# Designing a minibinder for a clostridial DUF3788 protein

The target is a DUF3788 domain-containing protein from Clostridia.

Target sequence: MNWNELFDSGNQPDMEQIGDYVASSLWDDLCSHLEQEYKTVPKIEYSRCSMQPGWNVKYKKGGRALCTLYPAEGYYTCMVSIGSREAVEAEMLLEACTRYVKELYHNAGCLNGSRWLMIDVTDGDILTDVMELIGTRVQKKAGVAGKAAL

Starting binder: MEISEEELEKIAEDIYYLAKMYFYQFEDEYGKEFDFSEKEKKKLKEVIKSQIRKYIKEGGIGIEDFKLSGYPNKVLEEILKIAFEEAIKLLQ

A model of the two together, with the target as the first chain:
Amino acid sequence: MNWNELFDSGNQPDMEQIGDYVASSLWDDLCSHLEQEYKTVPKIEYSRCSMQPGWNVKYKKGGRALCTLYPAEGYYTCMVSIGSREAVEAEMLLEACTRYVKELYHNAGCLNGSRWLMIDVTDGDILTDVMELIGTRVQKKAGVAGKAAL
Amino acid sequence: MEISEEELEKIAEDIYYLAKMYFYQFEDEYGKEFDFSEKEKKKLKEVIKSQIRKYIKEGGIGIEDFKLSGYPNKVLEEILKIAFEEAIKLLQ
């Protein structure tokens, strides 16, 4: 049974139910990493986009999107945006990434200065790449939320 | 090749929701959600439909090129860029 048949828009799952459906330690590892490393909590939202329908999991930190997670059976897709602010750091990290992630980045179109990466997380090497790329989205400096003229 | 109004409406609806998925990534930059009234949604869909008609009329592009299946192709990326420009205008 596919994801949006099991949990339609009127039947929101909790994080335990999502994790049980995904049935992958790579899911638990990423969610724990995001929550512990960045002190953030998941937000479960419903997508009406036919490309990625159903309930997904969003993480934000400091007003910036870190990623969106789309559940599947035995794996998940992680969407990460790499904008102009983090592009140089991301491109340096890509040298050590899997061929899969490198190709996704180089083939991604640029929308308003940002690439979006739809990464299928199917093994630990890809998970490492995802964690590194999400890290580029996090500001290490205080108080930059665009309060001055950005 | 021609597209029926029903097919065009369905495809434009799908592309509108794909565009909203993209717009979410920029909400912090604008300090608000990209949430559109039905009137604004209609305006965005008309822009999308116009681009679809243009690509079909100019040839080499069929209805299957606008169906969402994995990563957006270059035609869809161009449409998304134009939709984003219109969305920014509607929110200003």

Every structure and effect described here is predicted, and none comes from a binding measurement.

## The first helix and the loop

Problem: Would the Q25R+F26W mutant bind better or worse than the starting design?

Solution: Worse, by prediction. In the starting binder, Gln25 lies against target Met79 and hydrogen-bonds to Ser81, while Phe26 touches target Ser114. The larger replacements may not fit, but the mutant has no reliable modelled position in which to check.

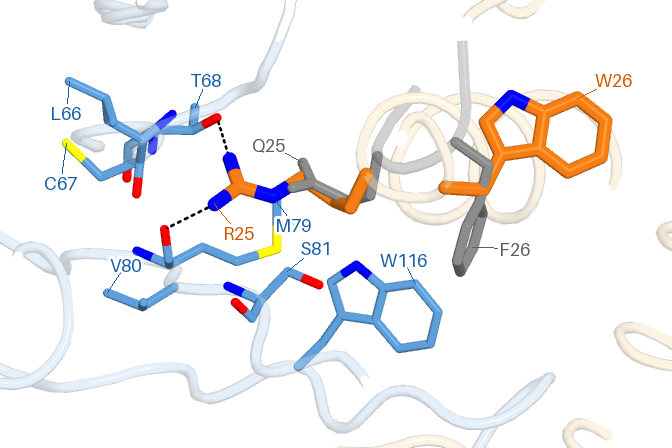
Q25R+F26W near target Met79, Ser81 and Trp116, with old side chains gray, new ones orange and target residues blue. Here and below, any dashes link polar atoms that lie close in one sampled model; the text goes by what most predictions agree on, which may be fewer bonds.

Problem: Weaker or stronger: the binder with E27R+L68P+P72D?

Solution: Weaker, as computed. Binder Glu27 forms a salt bridge with target Lys60, which arginine could repel. The other changes replace loop residues resting on target Met51 and Trp116. The mutant's placement is uncertain, and so is the cause.

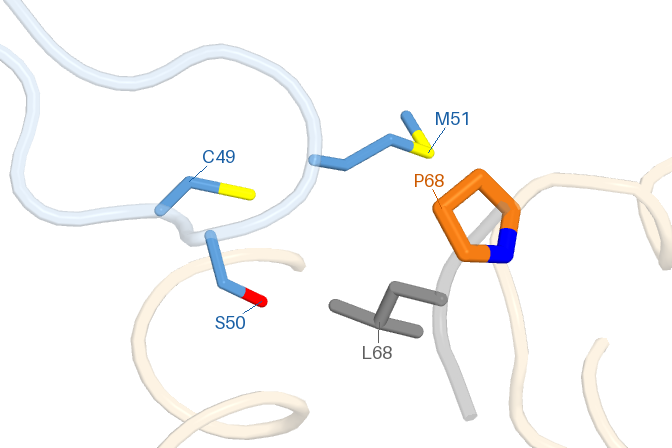
L68P near target Cys49, Ser50 and Met51, with the mutant laid onto the earlier design's pose.

Problem: Does L18D+D28T+E29K weaken the interaction?

Solution: Yes, it is predicted to. Aspartate puts a charge where binder Leu18 meets the nonpolar target residues Cys49, Met51 and Trp116, and threonine cannot keep Asp28's salt bridge to target Arg64. Either could be costly, though no dependable complex emerges. The starting binder remains the working design.

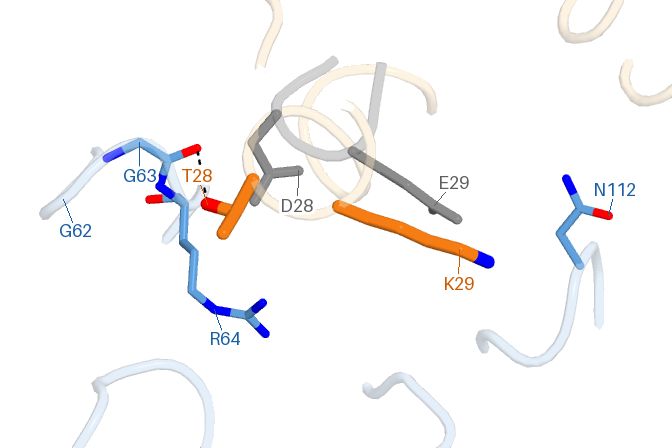
D28T+E29K near target Gly63, Arg64 and Asn112.

Problem: How would binding shift with Y17D+Y22V+Y24W+L68P?

Solution: It would probably strengthen greatly. Binder Trp24 keeps tyrosine's contacts with target Lys58 and Lys60 and adds Ala65, its broad ring plausibly suiting the lysines' hydrocarbon stems. Asp17 stays against target Arg48 and Cys49, now offering a complementary charge. Val22 keeps target Trp116 but gives up Leu111, which binder Phe23 picks up, and Pro68 moves from target Met51 to Cys49. No single change can take the credit, and all four enter the working design.

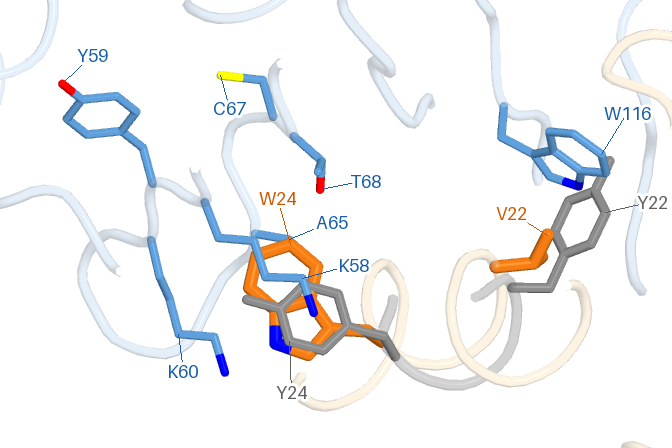
Y24W+Y22V with target Lys58, Lys60, Ala65 and Trp116.

Problem: Would D14R+F23V+W24R be a gain or a loss for binding?

Solution: A large predicted loss. Binder Asp14 hydrogen-bonds to both the side chain and backbone of target Ser50, an accepting role arginine fills poorly. Arg24 would bring positive charge to two target lysines, and Val23 shortens the side chain touching target Leu111. These remain inferences, since the mutant cannot be placed with confidence.

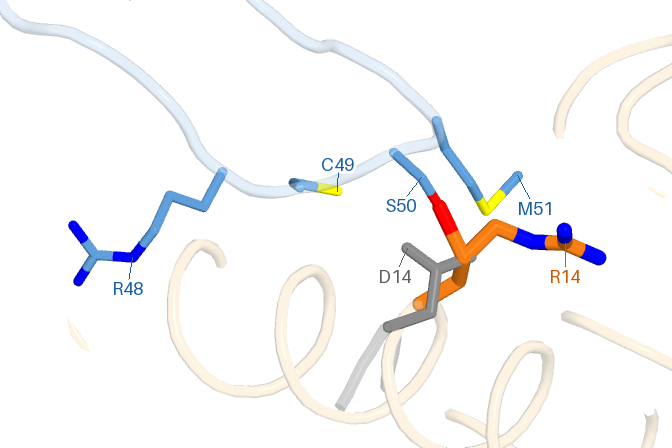
D14R beside target Arg48, Cys49, Ser50 and Met51.

Problem: Is binding lost with D17Y+Q25S?

Solution: Yes, predicted binding declines sharply. Binder Tyr17 touches the same residues as aspartate. Ser25 still hydrogen-bonds to target Ser81, but loses glutamine's bond to Thr68 and its packing against Met79 and Ser81. Serine's short reach is the likelier cause, although the changes are not separated.

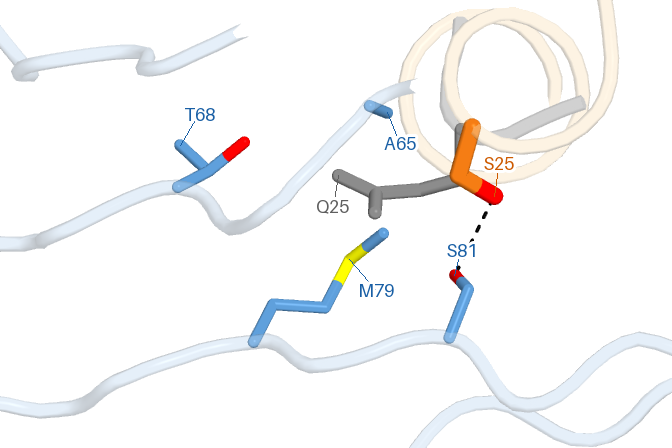
Q25S among target Ala65, Thr68, Met79 and Ser81.

## The loop, the third helix and neighboring contacts

Problem: Would E29L+P72T+K81L+F84L bind better or worse than the working design?

Solution: Much worse, by prediction. Binder Leu81 and Leu84 both touch target Leu111, and Leu29 makes no lasting contact. Thr72 loses proline's hold on target Gly109 and Trp116, perhaps because the loop is less rigid. Some first-helix contacts disappear too.

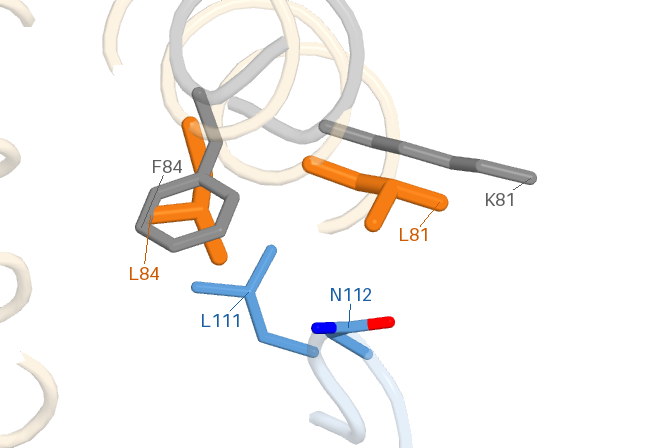
K81L+F84L beside target Leu111 and Asn112.

Problem: Weaker or stronger: the binder with L18Y+G70P?

Solution: Stronger, as modelled. Binder Tyr18 keeps leucine's packing against target Cys49 and Met51 and adds a hydrogen bond to Trp116. Where glycine only grazed the surface, Pro70 settles against target Met51 and Met118 and may stiffen the loop. Although binder Met21 leaves target Met79 and Pro72 leaves Trp116, both changes join the working design.

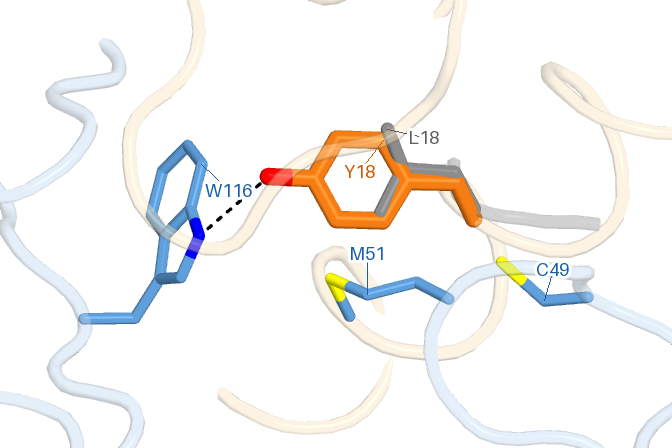
L18Y with target Cys49, Met51 and Trp116.

Problem: Does F23D+F26Y+Y30H+E77S weaken the interaction?

Solution: No, it is predicted to be essentially unaffected. The binder shifts, and all four new residues touch the target faintly at most. Binder Trp24 trades target Lys58 and Lys60 for Leu66 and Cys67, while Met21 regains target Met79. The new packing may offset what is lost, but the working design stays as it is.

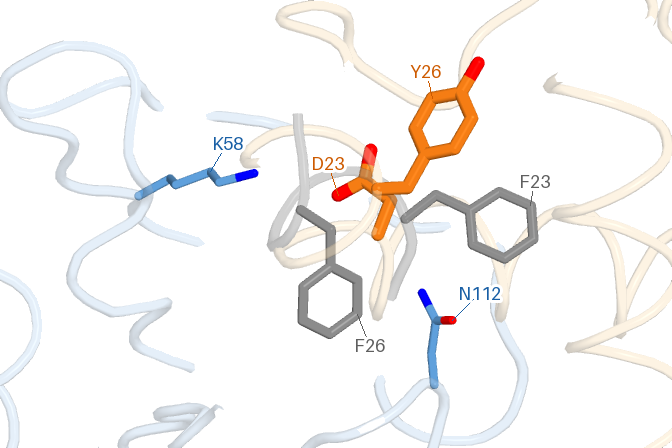
F26Y+F23D near target Lys58 and Asn112, with the old binder laid onto the new pose.

Problem: How would binding shift with D17E+S69G?

Solution: It would likely weaken. Binder Glu17 keeps aspartate's contacts, and position 69 only brushes target Met51 either way. Neighboring Pro70, however, loses target Met51 and Met118, suggesting that a flexible glycine unsettles the loop.

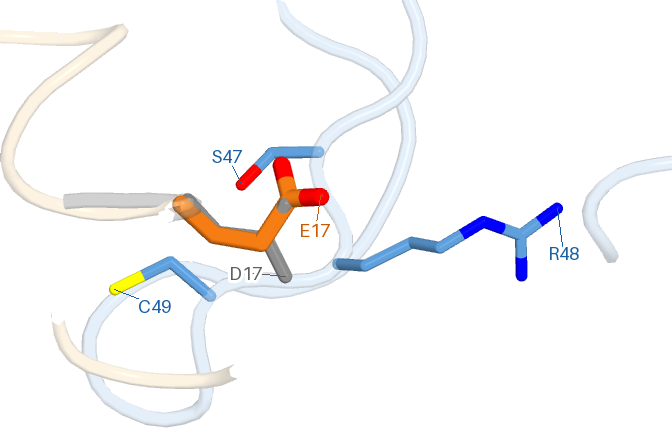
D17E beside target Ser47, Arg48 and Cys49.

Problem: Would D17F+E77N be a gain or a loss for binding?

Solution: Neither, by prediction. Binder Phe17 lies against target Arg48 and Cys49 as aspartate does, and Asn77 preserves glutamate's hydrogen bond to the backbone of target Cys110. Negative charge appears dispensable at both positions. Neither change is kept.

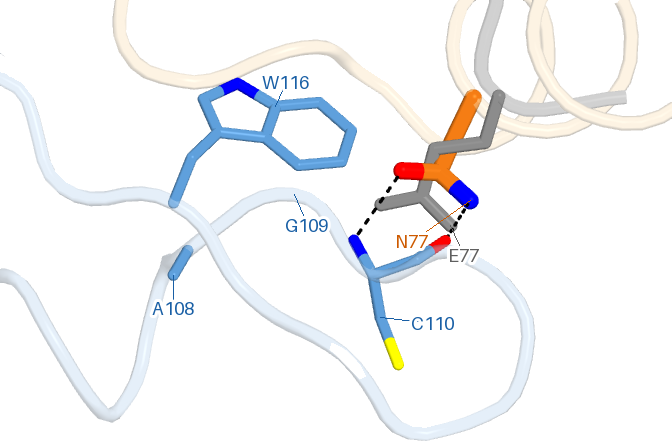
E77N with target Ala108, Gly109, Cys110 and Trp116.

## Contacts across the binding face

Problem: Is binding lost with D17G+Y18Q+F26L+P70S?

Solution: Yes, computed binding falls steeply. Binder Gly17 has no side chain to offer target Arg48, Gln18 loses target Cys49 and the bond to Trp116, and Ser70 lets go of both target methionines. Leu26 exchanges target Ser81, Ser114 and Trp116 for Leu111. Thinner packing at several sites probably adds up.

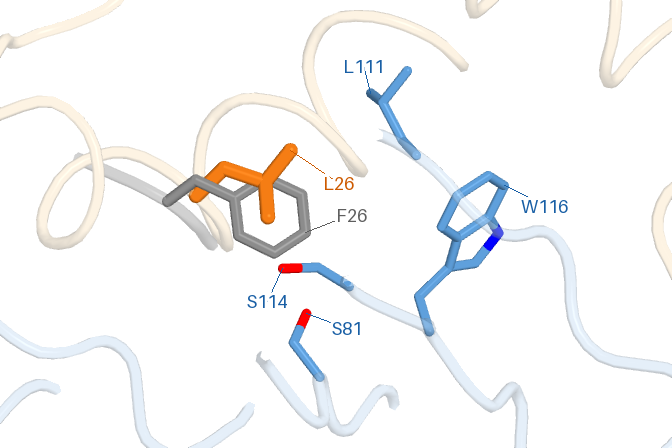
F26L among target Ser81, Leu111, Ser114 and Trp116.

Problem: Would D14I+D28I bind better or worse than the working design?

Solution: Far worse, as predicted. Binder Ile14 cannot make aspartate's hydrogen bonds to target Ser50. Ile28 still touches target Gly63 and Arg64 but forfeits the salt bridges to Arg64 and Arg85. Nonpolar bulk seems a poor substitute for these polar pairings.

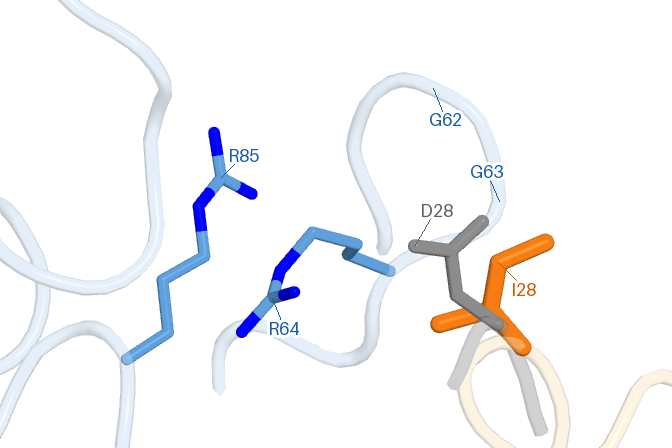
D28I with target Gly63, Arg64 and Arg85.

Problem: Weaker or stronger: the binder with M21I+E77V+L80F?

Solution: Much weaker, as modelled. Branched binder Ile21 keeps target Cys49 and gains Met79, but misses Gln52 and Tyr70, which the longer methionine reaches. Val77 loses the bond to target Cys110, while Phe80 stays on Trp116. Binder Asp14 also loses part of its grip on target Ser50, and new contacts from binder Tyr71 apparently fail to compensate.

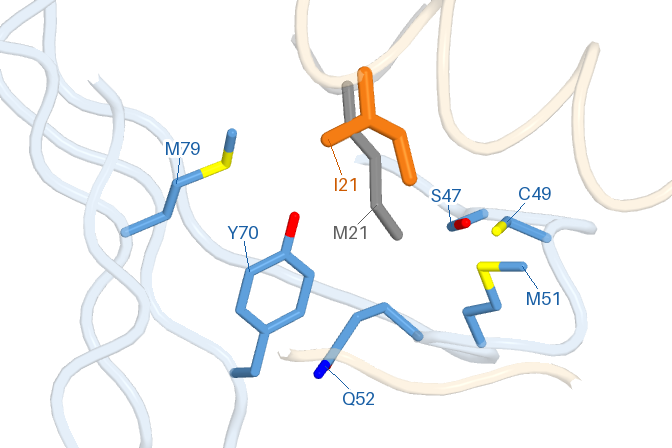
M21I among target Cys49, Gln52, Tyr70 and Met79.

Problem: Does F26M+Y71Q+F84L weaken the interaction?

Solution: No, the predicted interaction tightens. Flexible binder Met26 spans target Leu111 and Trp116, leaving Ser81 and Ser114. Gln71 keeps target Asn107 but not Leu104, and Leu84 stays on Leu111. Elsewhere, binder Asp28 gains a salt bridge to target Arg137, Glu29 bonds to Ser114, and Pro72 returns to Trp116. Slimmer side chains may let the surfaces settle together. All three changes are carried forward.

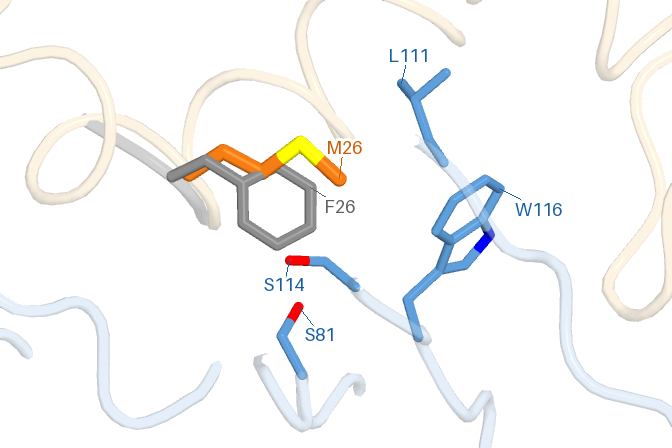
F26M among target Ser81, Leu111, Ser114 and Trp116.

## Around the target's Cys110 loop and Trp116

Problem: How would binding shift with E27I+E77R+L80V+L84K?

Solution: It would likely weaken greatly. Binder Ile27 gives up the salt bridge to target Lys60, Arg77 loses the bond to Cys110, and Val80 moves from Trp116 to Leu111. Lys84 gains a hydrogen bond to target Asn112, but binder Tyr18 and Gln25 lose theirs to Trp116, Thr68 and Ser81, suggesting a widely disturbed fit.

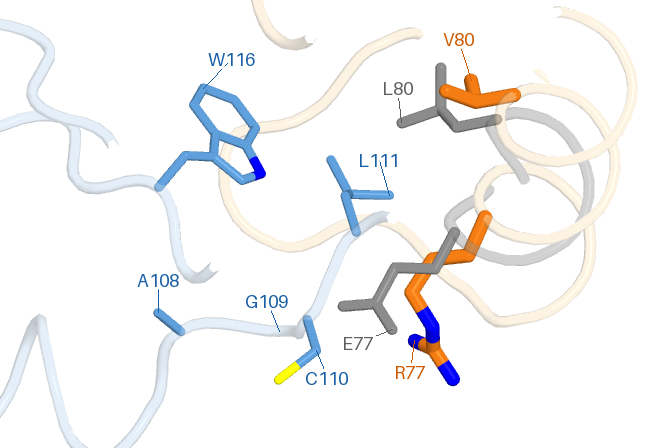
E77R+L80V near target Cys110, Leu111 and Trp116.

Problem: Would V22A+E77M+K81F be a gain or a loss for binding?

Solution: A predicted loss. Binder Ala22 stays on target Trp116 and Phe81 on Leu111. Met77 replaces a hydrogen bond with broad packing over target Gly109, Cys110, Leu111 and Trp116. That may displace other residues, since binder Met26 leaves Trp116, Met21 leaves Gln52 and Gln71 leaves Asn107.

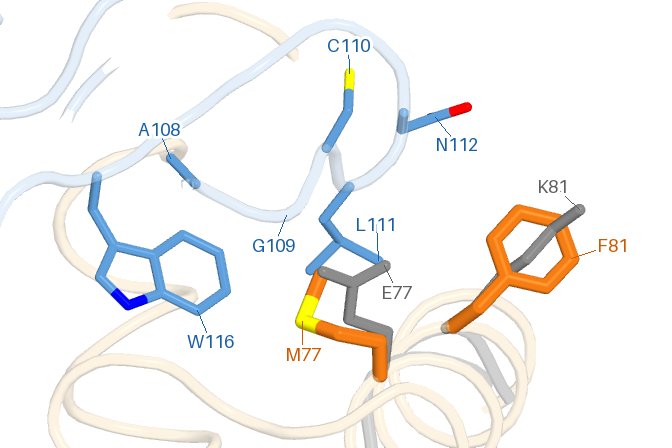
E77M+K81F with target Gly109, Cys110, Leu111 and Trp116.

Problem: Is binding lost with V22T+P72I+E77V?

Solution: Yes, predicted binding drops heavily. Binder Thr22 and Ile72 both still touch target Trp116, but threonine is more polar than valine, and isoleucine lacks proline's rigidity. Val77 loses the bond to target Cys110, and binder Met26 and Gln71 again lose contacts. The contacts do not single out one cause.

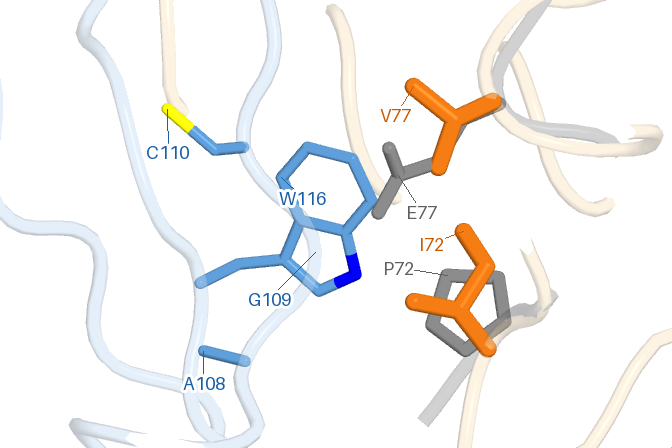
P72I+E77V near target Ala108, Gly109, Cys110 and Trp116.

## What this target wants from a binder

The best design carries Y17D+L18Y+Y22V+Y24W+F26M+L68P+G70P+Y71Q+F84L. Its interface is modelled with confidence, and it is predicted to bind far better than the starting design.

Final binder: MEISEEELEKIAEDIYDYAKMVFWQMEDEYGKEFDFSEKEKKKLKEVIKSQIRKYIKEGGIGIEDFKPSPQPNKVLEEILKIALEEAIKLLQ

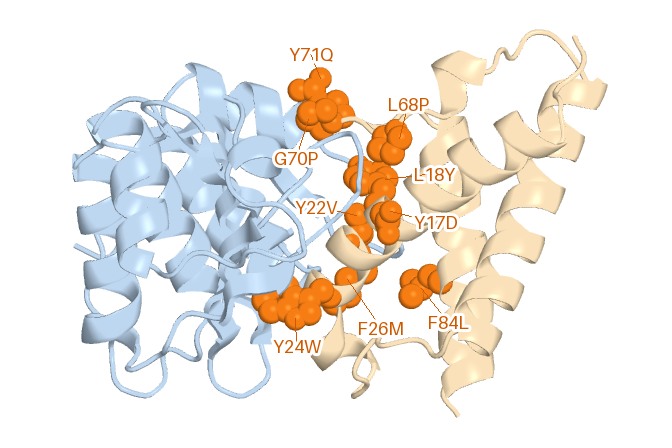
The whole final complex, with the target pale blue, the binder pale orange and side chains that differ from the start as orange spheres.

The predictions favor a largely nonpolar core around target Cys49, Met51, Leu111 and Trp116, though every change is tested in company. The binder supplies this through Tyr18, which also hydrogen-bonds, flexible methionines at 21 and 26, compact Val22, and leucines at 80 and 84. Prolines at 68, 70 and 72 give the loop nonpolar contacts and probably rigidity, and Trp24 offers a broad ring to target Lys58 and Lys60.

They also favor matched polar partners: binder Asp14 for target Ser50, Gln25 for Thr68 and Ser81, Glu27 for Lys60, and Asp28 for Arg64 and Arg137. Binder position 17 accepts aspartate or phenylalanine. Position 77 tolerates glutamate, asparagine or, in a shifted pose, serine.

Going by the mutants predicted to bind less well, avoid positive charge facing the target's lysines, nonpolar replacements for the binder's paired acidic residues, a shorter side chain at 25, charge at 18, and changes that loosen the loop.